The binder covers a patch of strands and loops near the start of a Streptomyces acetyltransferase chain, together with a neighboring loop that carries exposed hydrophobic side chains. The structures here come from modeling, so every effect on binding is a prediction, not a measurement.

Target sequence: MTSTFPNISISTERLVLRPLDEDDVASLAAMMNDEQVAAWTSVPQPFTEDGARTWISEYAPKQRTEGHGIDFAVTEFLTQRLVGVIQLTKTNWHVRSTELSYIIAPWARGEGYASESALVTARWLFTDQKFERIELRTAADNTASQQVAQKIGCISEGVLRNACIARARAEDGTWTDVRTDFIVWSLLPEDLEGVGEQLRDGFTSFGDWN

Starting binder: SAEEFLKFLKKEAEEQAKKYGGKQGKKFKKFIKITELDMKNADDEEEKKKELKFFFKQFILLIKYVEEEEEEEEEN

Folding the sequences together gives this model.
């Protein structure tokens, strides 16, 4: 009938993708209040620590147990600081496809964490969870997010016209909705042949880990 | 066995947690939880041993990192 993701963690040499927990409350709230996060996501603004607690204790567990997806805290292994979030959503267990999104904390951008965390999640989905398709959607004017999709080997499948609602600052300083397009990307198991085995030992040889 | 290896790794990490206490000790406690969660991805003994070899390598890195941080604090 319904399938669900297991409550697990996934690791690379420098990252741990794990369940969100109470230690993440302050960092998650700070991360989600960032101007770029506000512009490109539907996260409530201002985002509060109480909102973070509700996300961690109620929303994320419910999404997983109901079979809709799973949320990962992306953390550095050695420092254990929060550097981002990976979300799997709109999971179709019959088709074995899901949608992947990533948010990188403003204090951790430029370190290759989005691509590294997305790749290790994709490998886990294809090898351990037996998924057949991963979908990403990036706003047409969000160049950084598009570059990550390209870097991990996604293939563009087209444009969903007027499908994205982003945010911009109005003249009075408040957030206002701005409509734009989504680019749809896909990633399949064959796109990652040979890459997934290096994520534990050799992914650092691809990126700028040092 | 994988079970014996996991038990050994947890014992060593618990010793490090006790040694440092506080924020540094908490890192070792979290390492244990992460290792246990990741082990759920392994289906058989060979896969479990492979995961545990990876986590043992990571444990050595964590020890070195914490030691270096403690040395820097003493110098400051």
């Amino acid at each position: 009938m319904t399938s669900t993701f297991p409550n697990i963690s996934i690791s690379t040499e420098r990252l741990v993708l794990r369940p969100l927990d109470e230690d993440d409350v302050a960092s998650l709230a700070a991360m989600m209040n960032d101007e770029q996060v506000a512009a490109w996501t539907s996260v409530p603004q201002p985002f509060t620590e109480d909102g973070a607690r509700t996300w961690i204790s109620e929303y994320a567990p419910k999404q997983r147990t109901e079979g809709h997806g799973i949320d990962f805290a992306v953390t550095e292994f050695l420092t254990q600081r929060l550097v981002g979030v990976i979300q799997l959503t709109k999971t179709n267990w019959h088709v074995r496809s899901t949608e992947l999104s990533y948010i990188i904390a403003p204090w951790a951008r430029g370190e290759g964490y989005a691509s590294e965390s997305a790749l290790v999640t994709a490998r886990w989905l294809f090898t351990d969870q037996k998924f057949e398709r991963i979908e990403l959607r990036t706003a047409a004017d969000n160049t950084a997010s598009q570059q990550v999709a390209q870097k991990i080997g996604c293939i563009s499948e087209g444009v969903l016209r007027n499908a994205c609602i982003a945010r911009a600052r109005a003249e009075d300083g408040t957030w206002t909705d701005v409509r734009t397009d989504f680019i749809v990307w896909s990633l399949l198991p064959e796109d990652l042949e040979g890459v997934g085995e290096q994520l534990r030992d050799g992914f650092t040889s691809f990126g700028d880990w040092n | 066995s994988a079970e014996e290896f996991l038990k050994f790794l947890k014992k060593e990490a618990e010793e490090q947690a006790k040694k440092y206490g506080g924020k540094q000790g908490k890192k070792f406690k979290k390492f244990i939880k992460i290792t246990e969660l990741d082990m759920k991805n392994a289906d058989d003994e060979e896969e479990k041993k492979k995961e545990l070899k990876f986590f043992f390598k990571q444990f050595i890195l964590l020890i070195k990192y914490v030691e270096e941080e403690e040395e820097e604090e003493e110098e400051n």

The binder meets this surface with its second helix, which includes positions 26 to 41, and its third, which includes positions 51 to 70. Each candidate is made from the best design so far and compared with it.

Does Phe31Gln/Phe55Met leave predicted binding intact? No, it impairs it severely. Gln31 still rests on the target's Phe77, as Phe31 does, while Met55 loses a faint touch on the target's Ser11 and Arg200. The second helix also rearranges its bonds around the target's Ser9. Losing aromatic bulk may unsettle the helices, but neither mutation can be blamed individually.

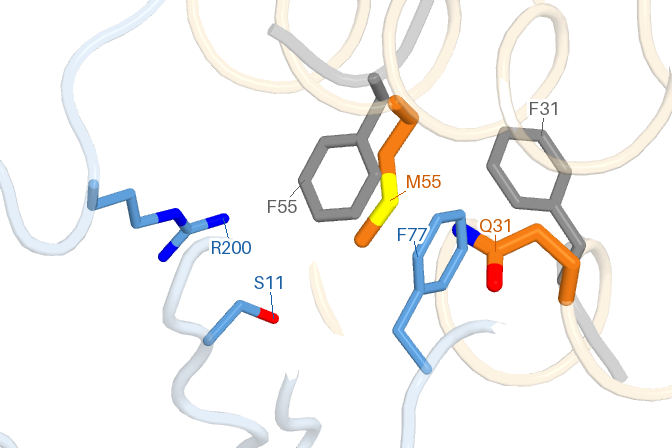
Phe31Gln/Phe55Met near the target's Ser11, Phe77 and Arg200, with old side chains gray, new ones orange and target residues blue. Throughout, dashed lines are the polar contacts of just the one model drawn; only those that persist from model to model count as bonds in the text.

Is Ile34Leu predicted to be better, worse or a tie? Much worse. Leucine keeps this second-helix position against the target's Val16, but the binder's residues 34, 38 and 41 lose hydrogen bonds to the target's Ser9. The two side chains are isomers, so shape probably matters as well as hydrophobicity.

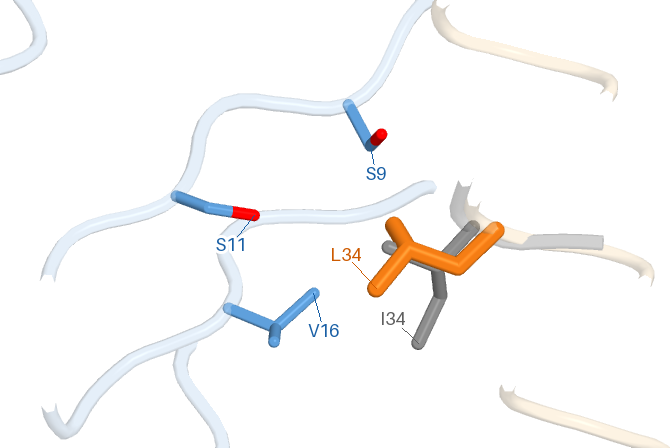
Ile34Leu beside the target's Ser9, Ser11 and Val16.

After Lys30Tyr/Gln58Leu, is the binder expected to attach better than before? No, far less well. Tyr30 trades salt bridges with the target's Asp21 and Asp23 for packing on Val16, Arg18 and Gln80 and a hydrogen bond to Arg18. On the third helix, Leu58 still lies against the target's Glu13 and Phe77 but cannot reproduce glutamine's hydrogen bond to the Glu13 backbone. Either loss could contribute.

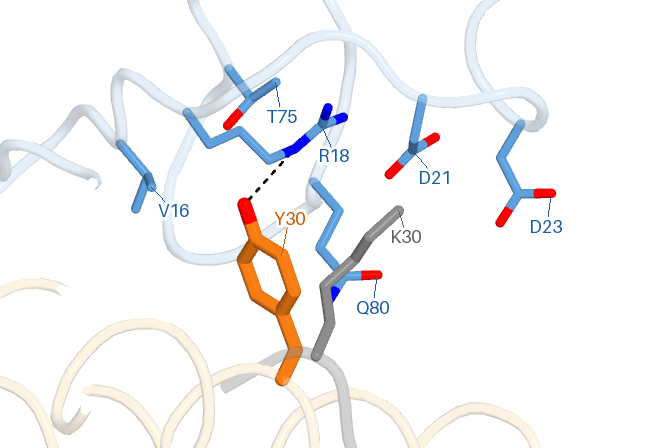
Lys30Tyr among the target's Val16, Arg18, Asp21, Asp23 and Gln80.

Does modeled binding survive Lys30Arg/Gln58Arg? Yes, essentially untouched, although the binder shifts. Arg30 keeps lysine's salt bridges and adds a hydrogen bond to the target's Gln80. Arg58 bonds to the target's Ser11 and the backbone of Thr12 and Glu13. These gains may be offset elsewhere, as the binder's Phe31 leaves the target's Phe77. The starting design is kept.

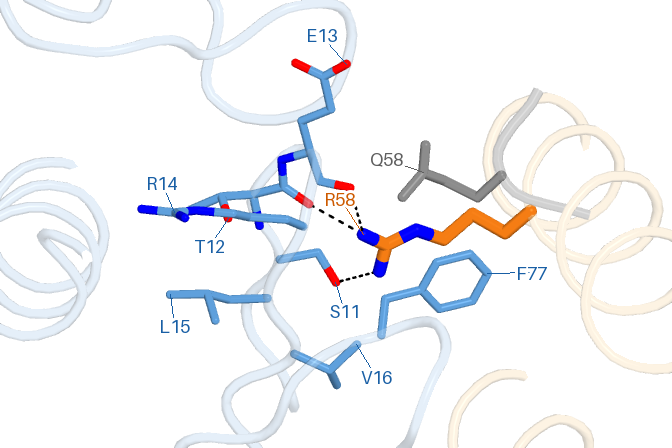
Gln58Arg beside the target's Ser11, Thr12, Glu13 and Phe77.

How does Phe54Ile rate in the prediction: better, worse or tied? Worse. The third-helix ring spreads over the target's Ser11, Thr12, Glu13 and Arg200, whereas isoleucine only grazes its Phe203, and the binder moves. A broad, flat side chain seems to suit this stretch better than a compact, branched one.

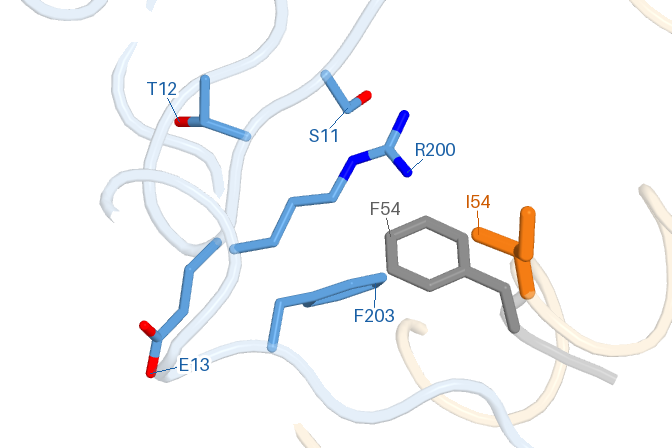
Phe54Ile with the target's Ser11, Thr12, Glu13, Arg200 and Phe203.

Should we expect Leu37Ile to improve attachment? No, the model makes it much weaker. From the second helix, leucine reaches the target's Ile8, Ser9 and Pro19, but isoleucine reaches only Ile8. The backbone bonds from the binder's Ile34 and Asp38 to Ser9 also disappear. Branching closer to the backbone probably fits this spot poorly.

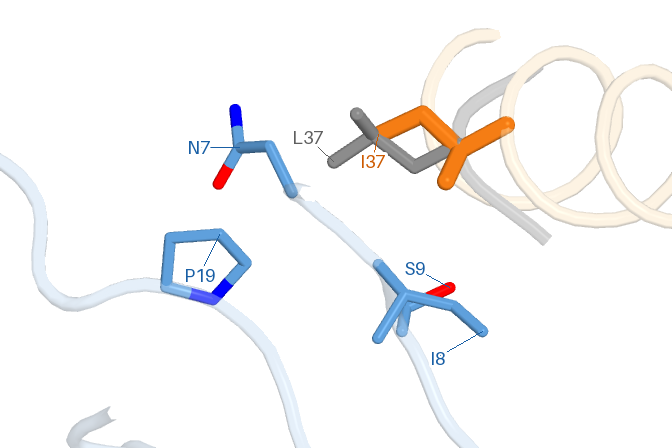
Leu37Ile near the target's Ile8, Ser9 and Pro19.

Does Leu62Ala preserve predicted binding? No, it impairs it badly. Leu62, on the third helix, leans on the target's Phe77, and with alanine the model finds no reliable placement for the binder. The lost hydrophobic bulk is a plausible cause, though there are no trustworthy new contacts to inspect.

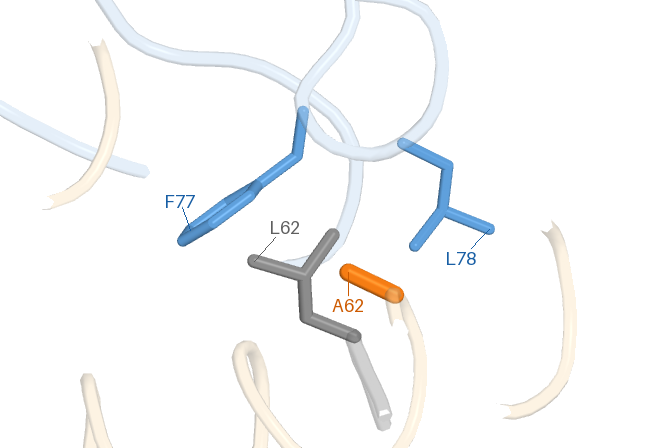
Leu62Ala next to the target's Phe77 and Leu78.

Is the computed result for Asp38Gln/Gln58Leu better, worse or even? Far worse. Gln38 bonds to the target's Ser9 through its side chain, replacing aspartate's backbone bond. Leu58 keeps the target's Phe77 but loses Glu13, and the binder's Asn41 loses its bonds to Ser9 and Trp124. Both candidates containing Leu58 fare poorly, which casts suspicion on it without isolating it.

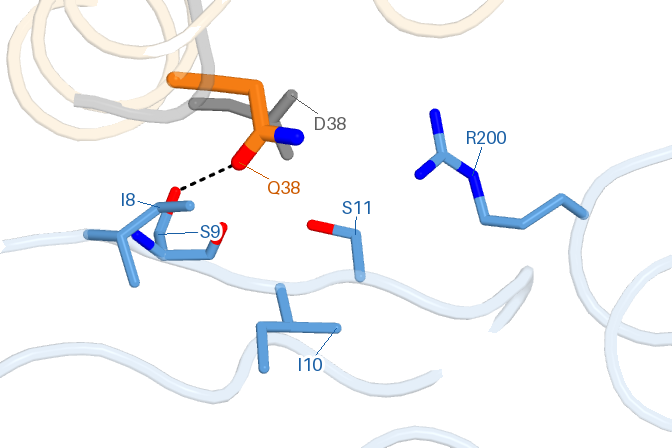
Asp38Gln near the target's Ile8, Ser9, Ile10 and Ser11.

With Glu51Lys, is the binder predicted to hold on better? Yes, it attaches better. Glutamate on the third helix forms a salt bridge with the target's Arg200, while lysine has no lasting partner. The binder's Phe54 also leaves Arg200, and its Asp38 now packs on the target's Ser9. The contacts do not clearly explain the gain, but that salt bridge appears dispensable. Lys51 is carried forward.

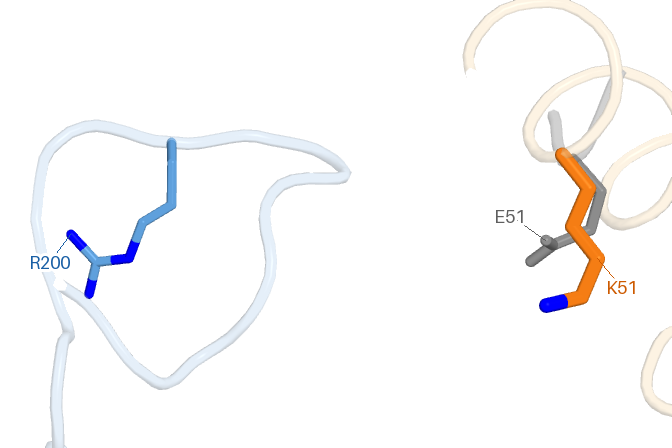
Glu51Lys and the target's Arg200.

Does Phe54Ser leave modeled binding intact? No, it weakens it greatly. Serine gives up the ring's contacts with the target's Ser11, Thr12 and Glu13 and makes no stable ones of its own. The binder's neighboring Gln58 also loses its bond to the Glu13 backbone. As with isoleucine, the smaller side chain seems unable to cover this surface.

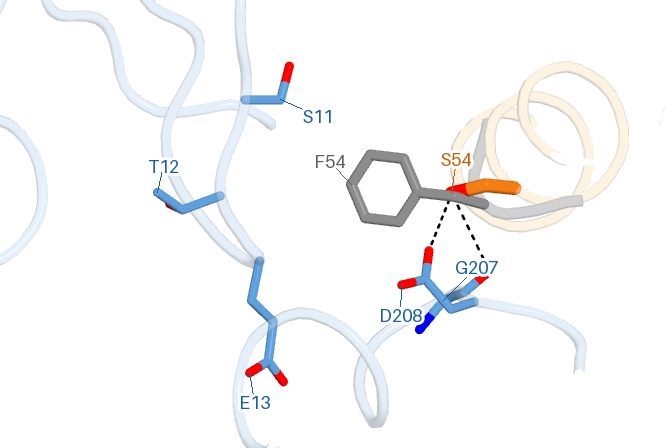
Phe54Ser beside the target's Ser11, Thr12 and Glu13.

Where does the prediction put Lys30Asn/Glu70Tyr: ahead, behind or level? Ahead. Asn30 exchanges the salt bridges to the target's Asp21 and Asp23 for a hydrogen bond to Gln80, and removes a positive charge from beside Arg18. Position 70 has no steady contact before or after. The binder's Phe54 and Phe55 now meet the target's Phe77, and Leu62 moves over to Leu78. Charge relief or repacking may help, but credit belongs to the pair, and both mutations are carried forward.

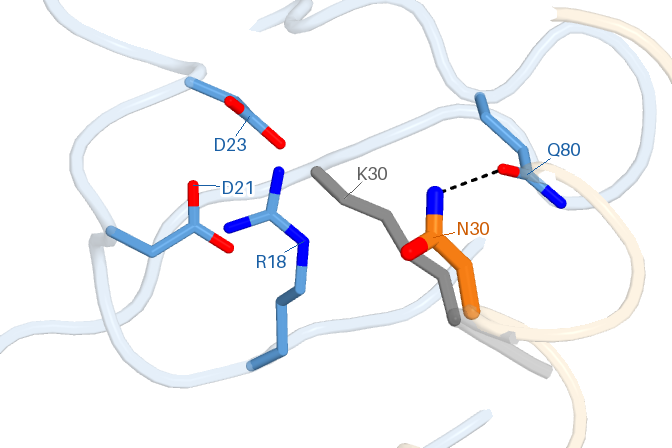
Lys30Asn among the target's Arg18, Asp21, Asp23 and Gln80.

Is attachment expected to be stronger after Asp38Thr? No, weaker. Aspartate packs on the target's Ser9 and bonds to it through the binder's backbone, whereas threonine bonds to Ser9's backbone. The binder's Ile34 loses its bond to Ser9 and its contact with Phe77. As with glutamine here, a different hydrogen bond does not seem to replace the original arrangement.

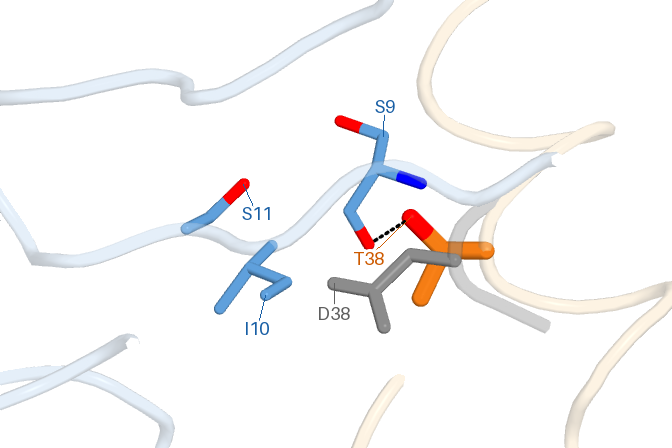
Asp38Thr near the target's Ser9, Ile10 and Ser11.

Does predicted binding withstand Lys26Tyr/Asn30Leu? No, it suffers heavily. In the best design so far, Lys26 pairs with the target's Asp23 and Asn30 bonds to its Gln80. The candidate has no dependable bound position. The new side chains may be too hydrophobic for this polar edge, but their effects cannot be separated.

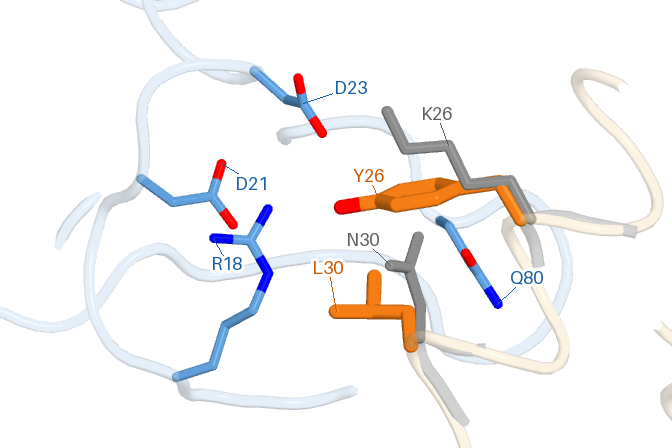
Lys26Tyr/Asn30Leu, overlaid on the earlier design's pose, near the target's Arg18, Asp21, Asp23 and Gln80.

Is Phe55Gly modeled as better, worse or a tie? Much worse. Phe55 now lies against the target's Ser11 and Phe77, and glycine keeps neither contact. The binder shifts, and its Ile34 and Asp38 lose their backbone bonds to the target's Ser9. Glycine removes packing and may also loosen the third helix.

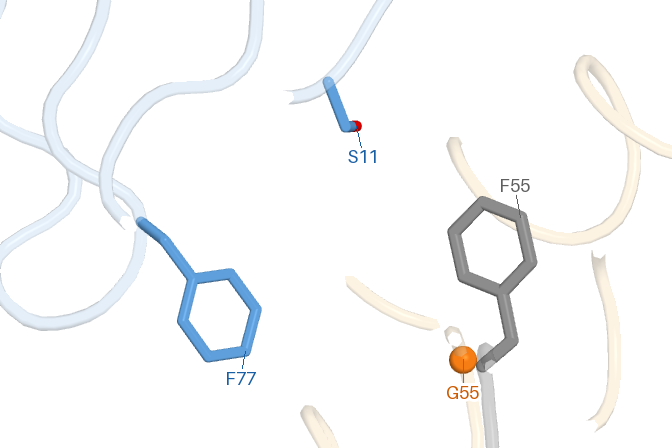
Phe55Gly with the target's Ser11 and Phe77.

On this updated binder, is Leu37Ile predicted to attach better? No, less well. Isoleucine keeps the target's Ile8 and Ser9 this time but again misses Pro19. The binder's Asn41 gains a bond to the target's Asp128, while Ile34 leaves Phe77. The repeated result suggests that leucine's reach toward Pro19 matters.

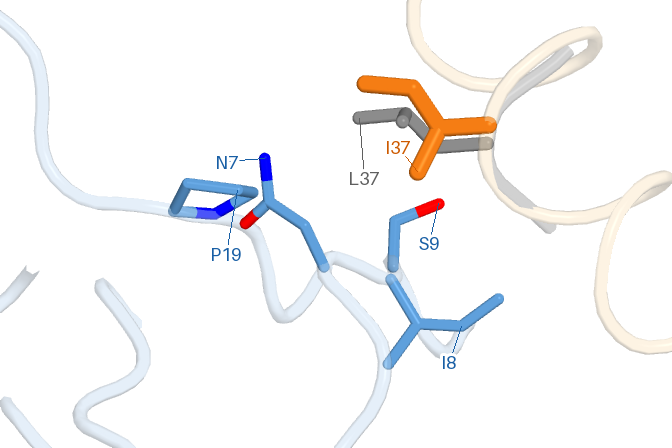
Leu37Ile in the updated binder, near the target's Ile8, Ser9 and Pro19.

The best design overall carries Lys30Asn/Glu51Lys/Glu70Tyr. It is predicted to bind far better than the start, with a confidently modeled interface.

Final binder: SAEEFLKFLKKEAEEQAKKYGGKQGKKFKNFIKITELDMKNADDEEEKKKKLKFFFKQFILLIKYVEEEYEEEEEN

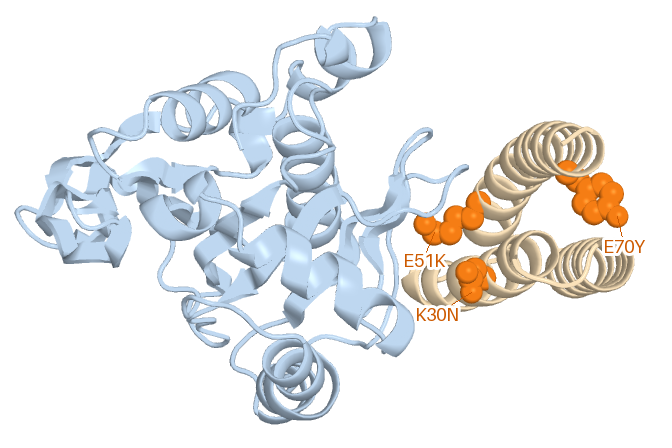
The final complex, with the target pale blue, the binder pale orange and side chains that differ from the start as orange spheres.

For this target, the predictions favor closely fitted hydrophobic side chains framed by hydrogen bonds. On the binder's second helix, they favor Ile34 against the target's Val16 and Phe77, Leu37 reaching Ile8 and Pro19, and Asp38 at Ser9, with Asn41 bonding nearby. On the third helix, they favor aromatic rings at 54 and 55 over the target's Ser11 and Phe77, and leucine's bulk at 62 beside Leu78.

Less certainly, since these positions change only in pairs, they favor keeping Phe31, a hydrogen-bond donor at 58 for the target's Glu13 backbone, and polar side chains such as Lys26 and Asn30 facing its Asp23 and Gln80. The salt bridges from positions 30 and 51 appear unnecessary. The predictions argue against shrinking the third helix's large hydrophobic residues, swapping leucine and isoleucine at 34 or 37, and disturbing the hydrogen bonds around the target's Ser9.